Designing a minibinder for an HMA domain from Verrucomicrobiota

A site that mixes exposed hydrocarbon with charge poses an awkward problem: a binder must cover the greasy side chains without leaving nearby polar groups cut off from both water and partners. This HMA domain-containing protein from Verrucomicrobiota has such a site, where a helix carrying aliphatic and acidic residues lies beside a strand with backbone available for hydrogen bonding.

Target sequence: MIEIEIYAAGVRNLEKILELDHELEAVPGLRYKVDSNHDIVYLDFDEPTLRIQEIRSIFRKIGLDPRVVGAVPDELNPKSKTQPLHLPS

Starting minibinder, 68 residues: GETETEAIRRRTLAFLREAREQGRLYVVENIVLFHRDGRTTLEFNVFFDSGEVVLVIVTREGLVVIPQ

In silico complex, binder last:
Amino acid sequence: MIEIEIYAAGVRNLEKILELDHELEAVPGLRYKVDSNHDIVYLDFDEPTLRIQEIRSIFRKIGLDPRVVGAVPDELNPKSKTQPLHLPS
Amino acid sequence: GETETEAIRRRTLAFLREAREQGRLYVVENIVLFHRDGRTTLEFNVFFDSGEVVLVIVTREGLVVIPQ
Repeated sequence: MIEIEIYAAGVRNLEKILELDHELEAVPGLRYKVDSNHDIVYLDFDEPTLRIQEIRSIFRKIGLDPRVVGAVPDELNPKSKTQPLHLPS
Repeated sequence: GETETEAIRRRTLAFLREAREQGRLYVVENIVLFHRDGRTTLEFNVFFDSGEVVLVIVTREGLVVIPQ
């Protein structure tokens, strides 16, 4: 379970909420909640299907400035996948 | 076909447009949208200048108006 809270000033606007819903709906396995009273978007998924920068890009695409509340979960940060010493010859 | 988001947007905007066409002034407050298991629900209050307050709940299947 990967959970992240994003503060996005202006997400209390109904049109922005509907635009965000349209973008997030396309993400497989993503659960989300928008709470207009606090400008908070809660995201929740079982597997790290997106990286944090992809999440930020979704918000920026619709004109929001996303701010992660707290620390970014490690599962959403890219790491090197290359390990040459383990490759068979 | 029409997605969850498209259905909810259509129903929501039609409801609010109808209120404006009837000459009603309103504000929308307390907006909550949640999405789980491929389903989306949108809830919000509408405060009319008459003093009437309603809760509106929107899904793909329909729109419900609940007086407060």

All structures and binding effects here were computed, so experiments might tell a different story.

In the starting design, the binder's first helix lay against the target helix, while its second strand and the preceding loop paired with the backbone of target Tyr32, Val34 and Ser36. Each variant was made from and compared with the current lead, initially this design.

T3R left predicted affinity about the same. In the binder's opening loop, Thr3 had hydrogen-bonded to target Glu25, and arginine formed a salt bridge with it instead. Trading one polar contact for another brought no clear benefit, and the mutation was not kept.

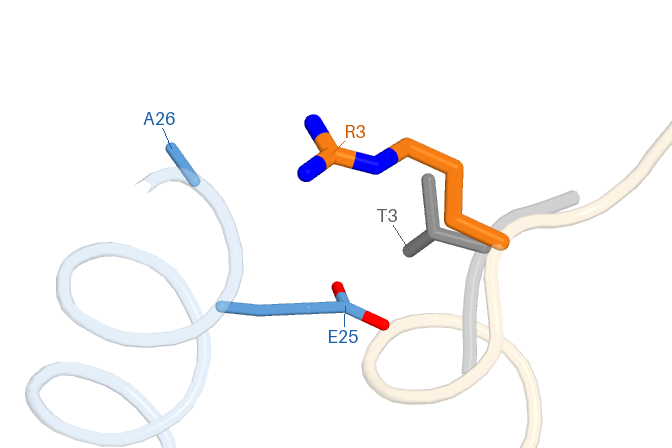
T3R near target Glu25 and Ala26, with the old side chain gray, the new one orange and target residues blue. Only one of the repeated predictions is pictured each time, with dashes for its possible hydrogen bonds; the discussion ignores those that don't recur across predictions.

T5I made a far poorer predicted binder. Thr5, early in the binder helix, had hydrogen-bonded to target Asp21 and Glu25 and rested against His22. Isoleucine kept only the packing against Asp21, suggesting that this polar patch favored a small side chain with a hydroxyl.

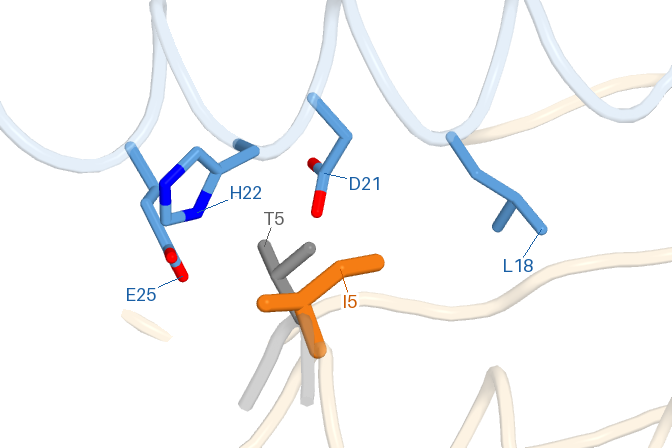
T5I among target Leu18, Asp21, His22 and Glu25.

With L33T, predicted affinity was higher. On the binder's second strand, threonine gave up leucine's contact with target Ile17 but hydrogen-bonded to Asp21 and preserved the backbone pairing with Val34. Binder Thr5 switched a hydrogen bond from Asp21 to target His22, which binder Glu6 now also touched. These gains may have outweighed the lost packing, and the variant became the current lead.

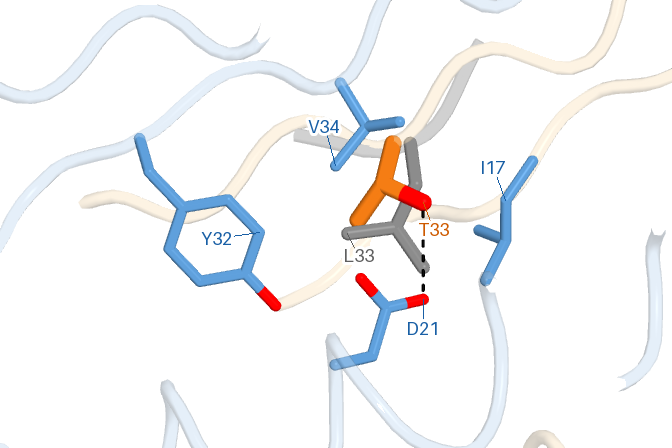
L33T with target Ile17, Asp21, Tyr32 and Val34.

R9G lowered predicted affinity. Arg9 on the binder helix had lain across target Leu18 and formed a salt bridge with Glu15. Glycine, which has no side chain, merely grazed Leu18 and may also have loosened the helix.

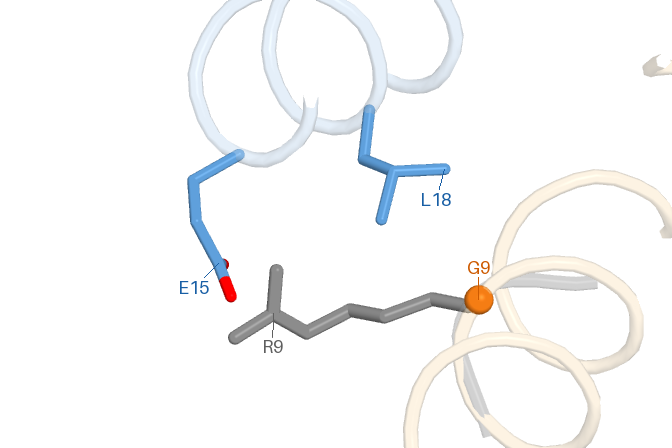
R9G opposite target Glu15 and Leu18.

Combining T5S, R9K and L42I gave a much poorer predicted binder. Ser5 preserved threonine's contacts, and Ile42 on the third strand remained marginal to the interface. Lys9 still touched target Leu18 but lost the Glu15 salt bridge, while binder Thr33 lost its hold on target Asp21 and Tyr32. Those losses plausibly mattered, though no single mutation could be blamed.

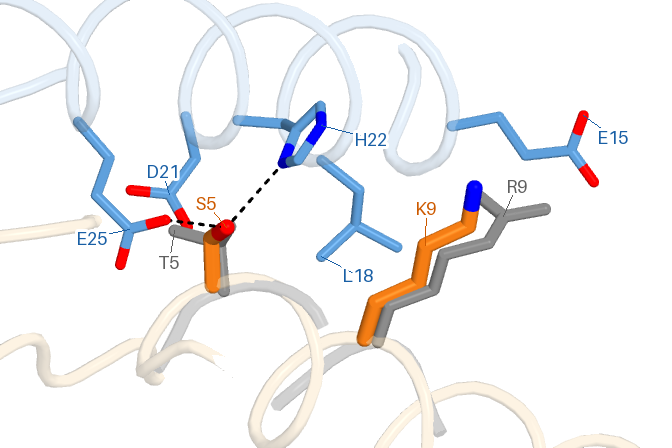
T5S and R9K with target Glu15, Leu18, Asp21, His22 and Glu25.

For I31E, predicted affinity was far lower. Ile31 in the binder loop had covered target Leu14 and Ile17 while its backbone bonded to Ser36. The variant could not be placed reliably, perhaps because burying a carboxylate against hydrocarbon is costly.

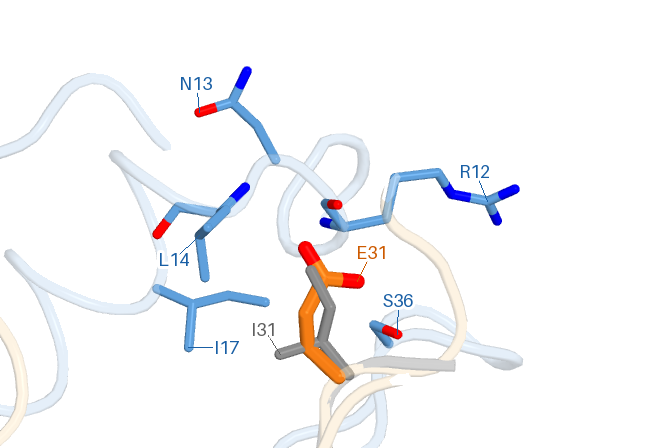
I31E overlaid on the earlier pose, near target Leu14, Ile17 and Ser36.

The variant carrying I31V, F34D and R36H was a far poorer predicted binder. Val31 retained the hydrophobic contacts but lost the backbone-to-backbone bond with target Ser36. On the binder strand, Asp34 gave up phenylalanine's packing against target Lys33, while His36 still met target Arg31. The salt bridge from binder Arg9 also disappeared, so the cost may have been spread across the interface.

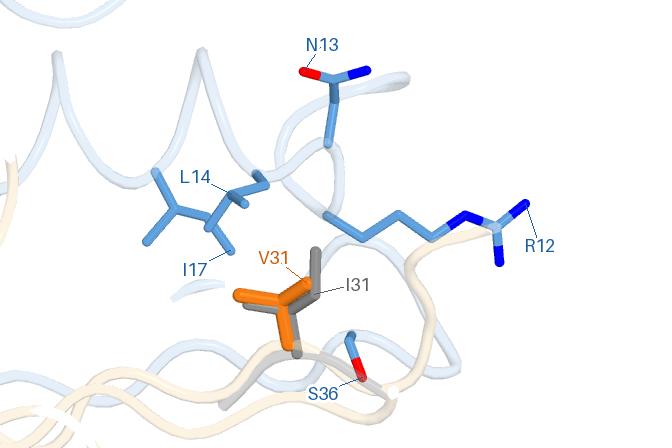
I31V beside target Leu14, Ile17 and Ser36.

T3I, T12R and L13G together sharply lowered predicted affinity, leaving no dependable model of the complex. Binder Thr3 had bonded to target Glu25, Thr12 had rested on target Leu14, and Leu13 had hardly reached the target. A charge beside Leu14 or a glycine within the helix could each have hurt.

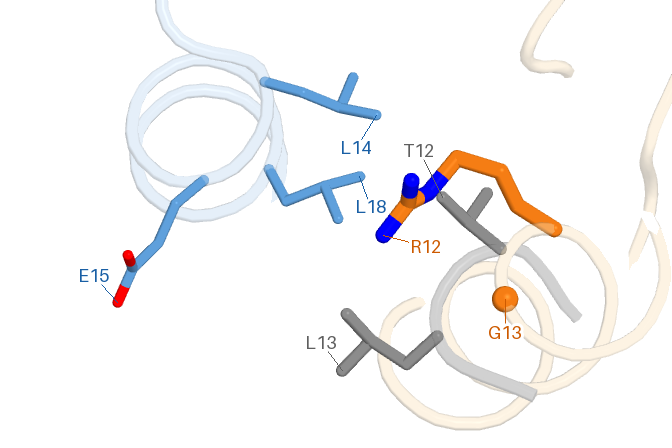
T12R and L13G facing target Leu14, Glu15 and Leu18.

With E4F, T12S and N30M, predicted affinity was much lower and the binding geometry uncertain. Binder Glu4 had engaged target Glu25 through a backbone hydrogen bond. Serine lacked Thr12's methyl group near target Leu14, and methionine lacked the amide of Asn30, the loop partner of target Asn37. Their separate effects remained unresolved.

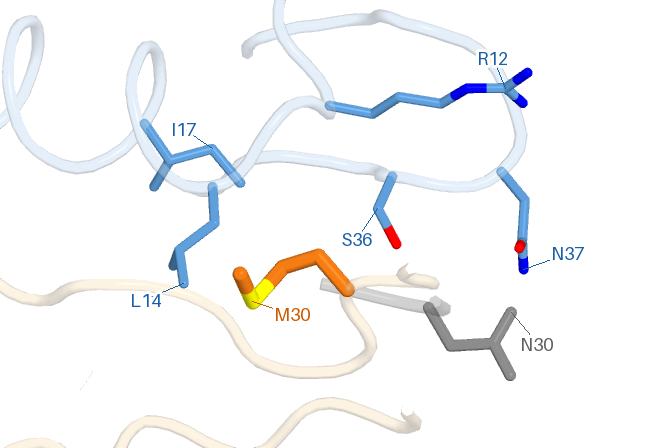
N30M near target Arg12, Leu14, Ile17, Ser36 and Asn37.

E6L, I8R and N30D yielded a far poorer predicted binder with no trustworthy placement. In the current lead, Glu6 touched target His22, Ile8 only brushed Leu18, and Asn30 bonded to Asn37. These contacts did not reveal which mutation was responsible.

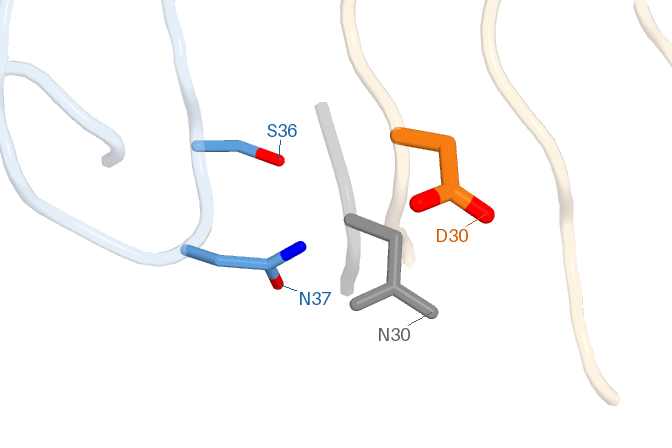
N30D beside target Ser36 and Asn37.

After E6I, R9L and F34L, predicted affinity was far lower, and the new contacts could not be assigned. The replaced binder residues had packed against target His22, Leu18 and Lys33, respectively. Leucine could not reproduce Arg9's salt bridge, a likely contributor given the R9G result.

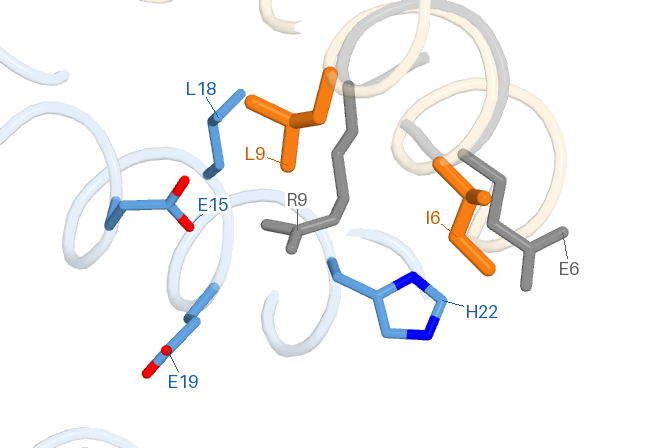
R9L and E6I overlaid on the earlier pose, with target Glu15, Leu18, Glu19 and His22.

H35R produced a much poorer predicted binder. Arginine kept this strand position's backbone bond and packing with target Tyr32. Nearby, binder Thr33 slipped off Tyr32 and binder Arg36 off target Arg31, while binder Glu4 approached the like-charged target Glu25. These shifts did not clearly explain so large a drop.

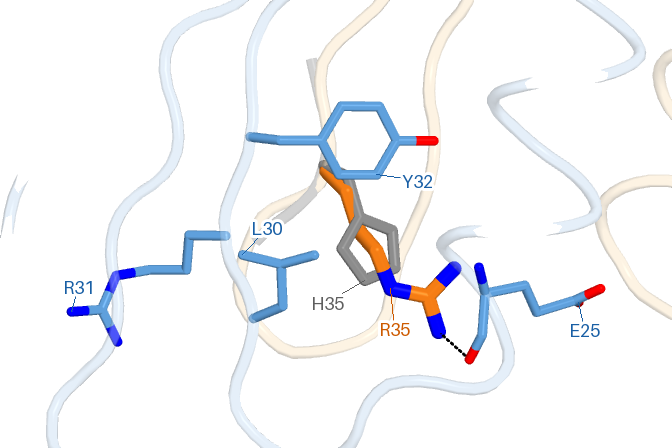
H35R with target Glu25, Leu30, Arg31 and Tyr32.

T5K lowered predicted affinity steeply, and no reliable pose emerged. Binder Thr5 had nestled against target Asp21, His22 and Glu25. Although lysine complemented the acids in charge, it was probably too long to replace a hydroxyl held close to the backbone.

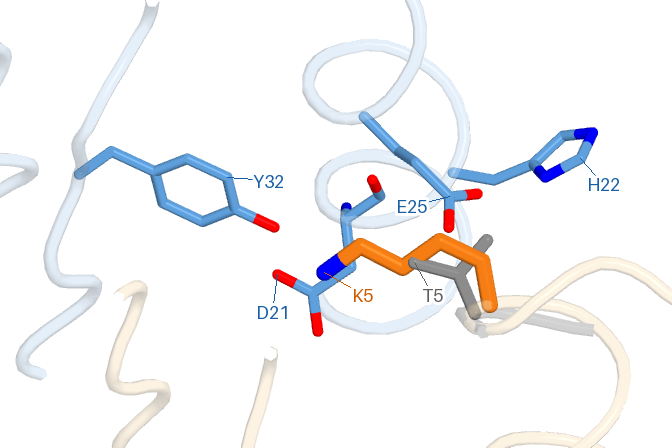
T5K overlaid on the earlier pose, among target Asp21, His22, Glu25 and Tyr32.

Together, E4R, L16Y and N30Y made a far poorer predicted binder whose position on the target was unclear. Binder Glu4 and Asn30 had bonded at opposite ends of the site, and Leu16 had only skimmed target Leu14. The bulky tyrosines might have crowded the interface or the binder's own fold.

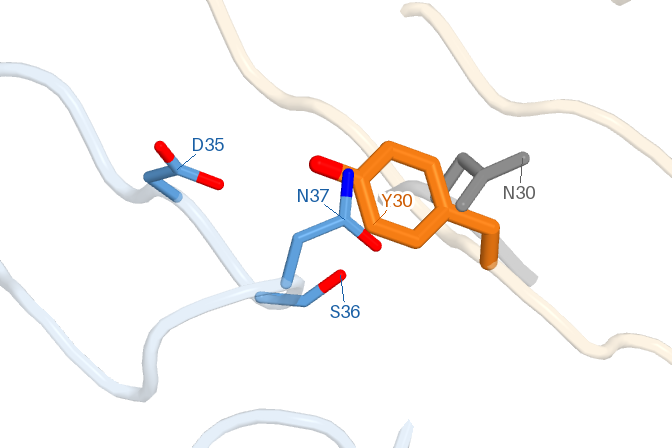
N30Y overlaid on the earlier pose, beside target Asp35, Ser36 and Asn37.

With T5S, T33L and F34E, predicted affinity was higher. Ser5 kept the hydrogen bonds to target His22 and Glu25. The restored Leu33 traded the Asp21 hydrogen bond for packing against target Ile17, while binder Ile31 and Leu42 regained contact with target Ser36 and Leu14, respectively. Glu34 lay against target Lys33, where opposite charges may have helped, although no salt bridge was modelled. The gain belonged to the combination, which became the current lead.

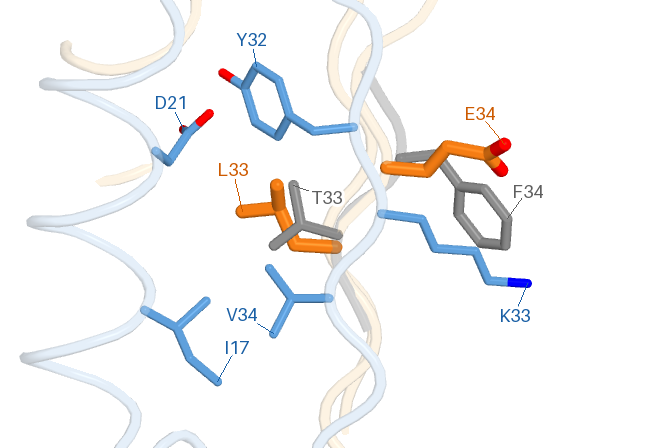
T33L and F34E with target Ile17, Asp21, Tyr32, Lys33 and Val34.

T12V, A14E and N30D left predicted affinity essentially unchanged. On the binder helix, Val12 covered target Leu14 as threonine had, and position 14 still made no lasting contact. Binder Asp30 preserved the hydrogen bond to target Asn37, and binder Phe44 newly reached Leu14. The current lead stayed.

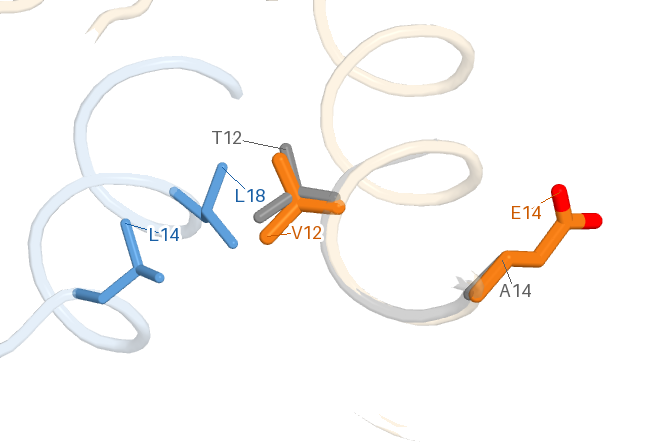
T12V and A14E with target Leu14 and Leu18.

The variant with L13K, N30S and H35Q was a comparable predicted binder. Lys13 added a salt bridge to target Glu15, Ser30 maintained the bond to Asn37, and Gln35 held on to Tyr32 while bonding to the backbone of target Leu30. Lost packing at binder Thr12 and Ile31 may have offset these additions, and the mutations were not kept.

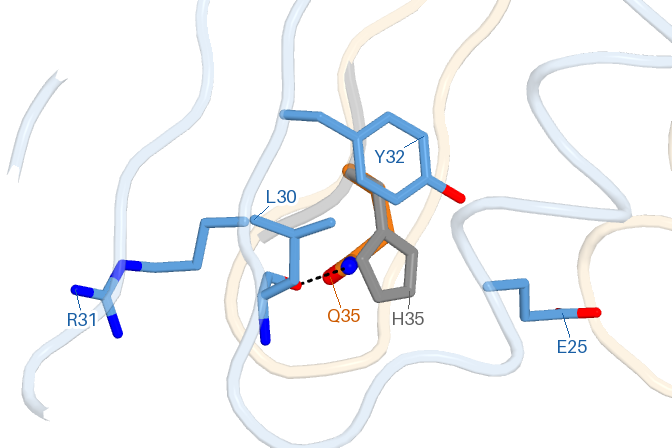
H35Q near target Glu25, Leu30, Arg31 and Tyr32.

The best design overall came from T5S, T33L and F34E. Because position 33 had returned to leucine, it differed from the start only by T5S and F34E, yet it was a far better predicted binder, with a confidently modelled interface.

Final sequence: GETESEAIRRRTLAFLREAREQGRLYVVENIVLEHRDGRTTLEFNVFFDSGEVVLVIVTREGLVVIPQ

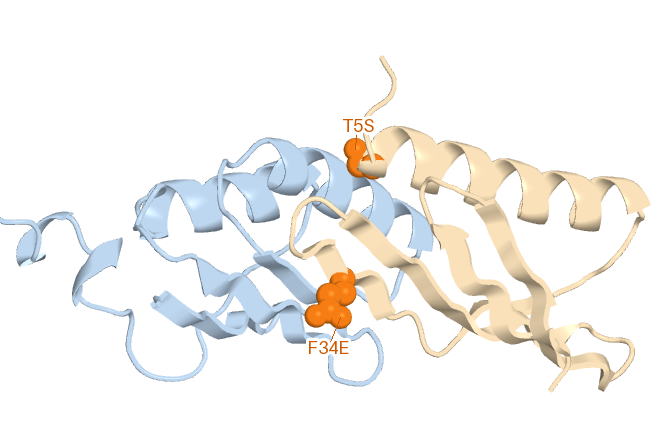
The final complex, with the target pale blue, the binder pale orange and the side chains changed by T5S and F34E as orange spheres.

Along the target helix, the predictions favored a small hydroxyl side chain at binder position 5 for target His22 and Glu25, and arginine at position 9 to span Leu18 and reach Glu15. Along the target strand, they favored intact backbone pairing through binder positions 31, 33 and 35. Binder Ile31 covered target Leu14 and Ile17, position 33 accepted leucine for packing or threonine for hydrogen bonding, and Glu34 sat against target Lys33 in the best combination. Histidine at binder position 35, or glutamine in one combination, suited target Tyr32, while small polar residues at position 30 could maintain the bond to Asn37. The predictions argued against larger side chains at binder position 5, removing Arg9, an acid at position 31 and arginine at position 35.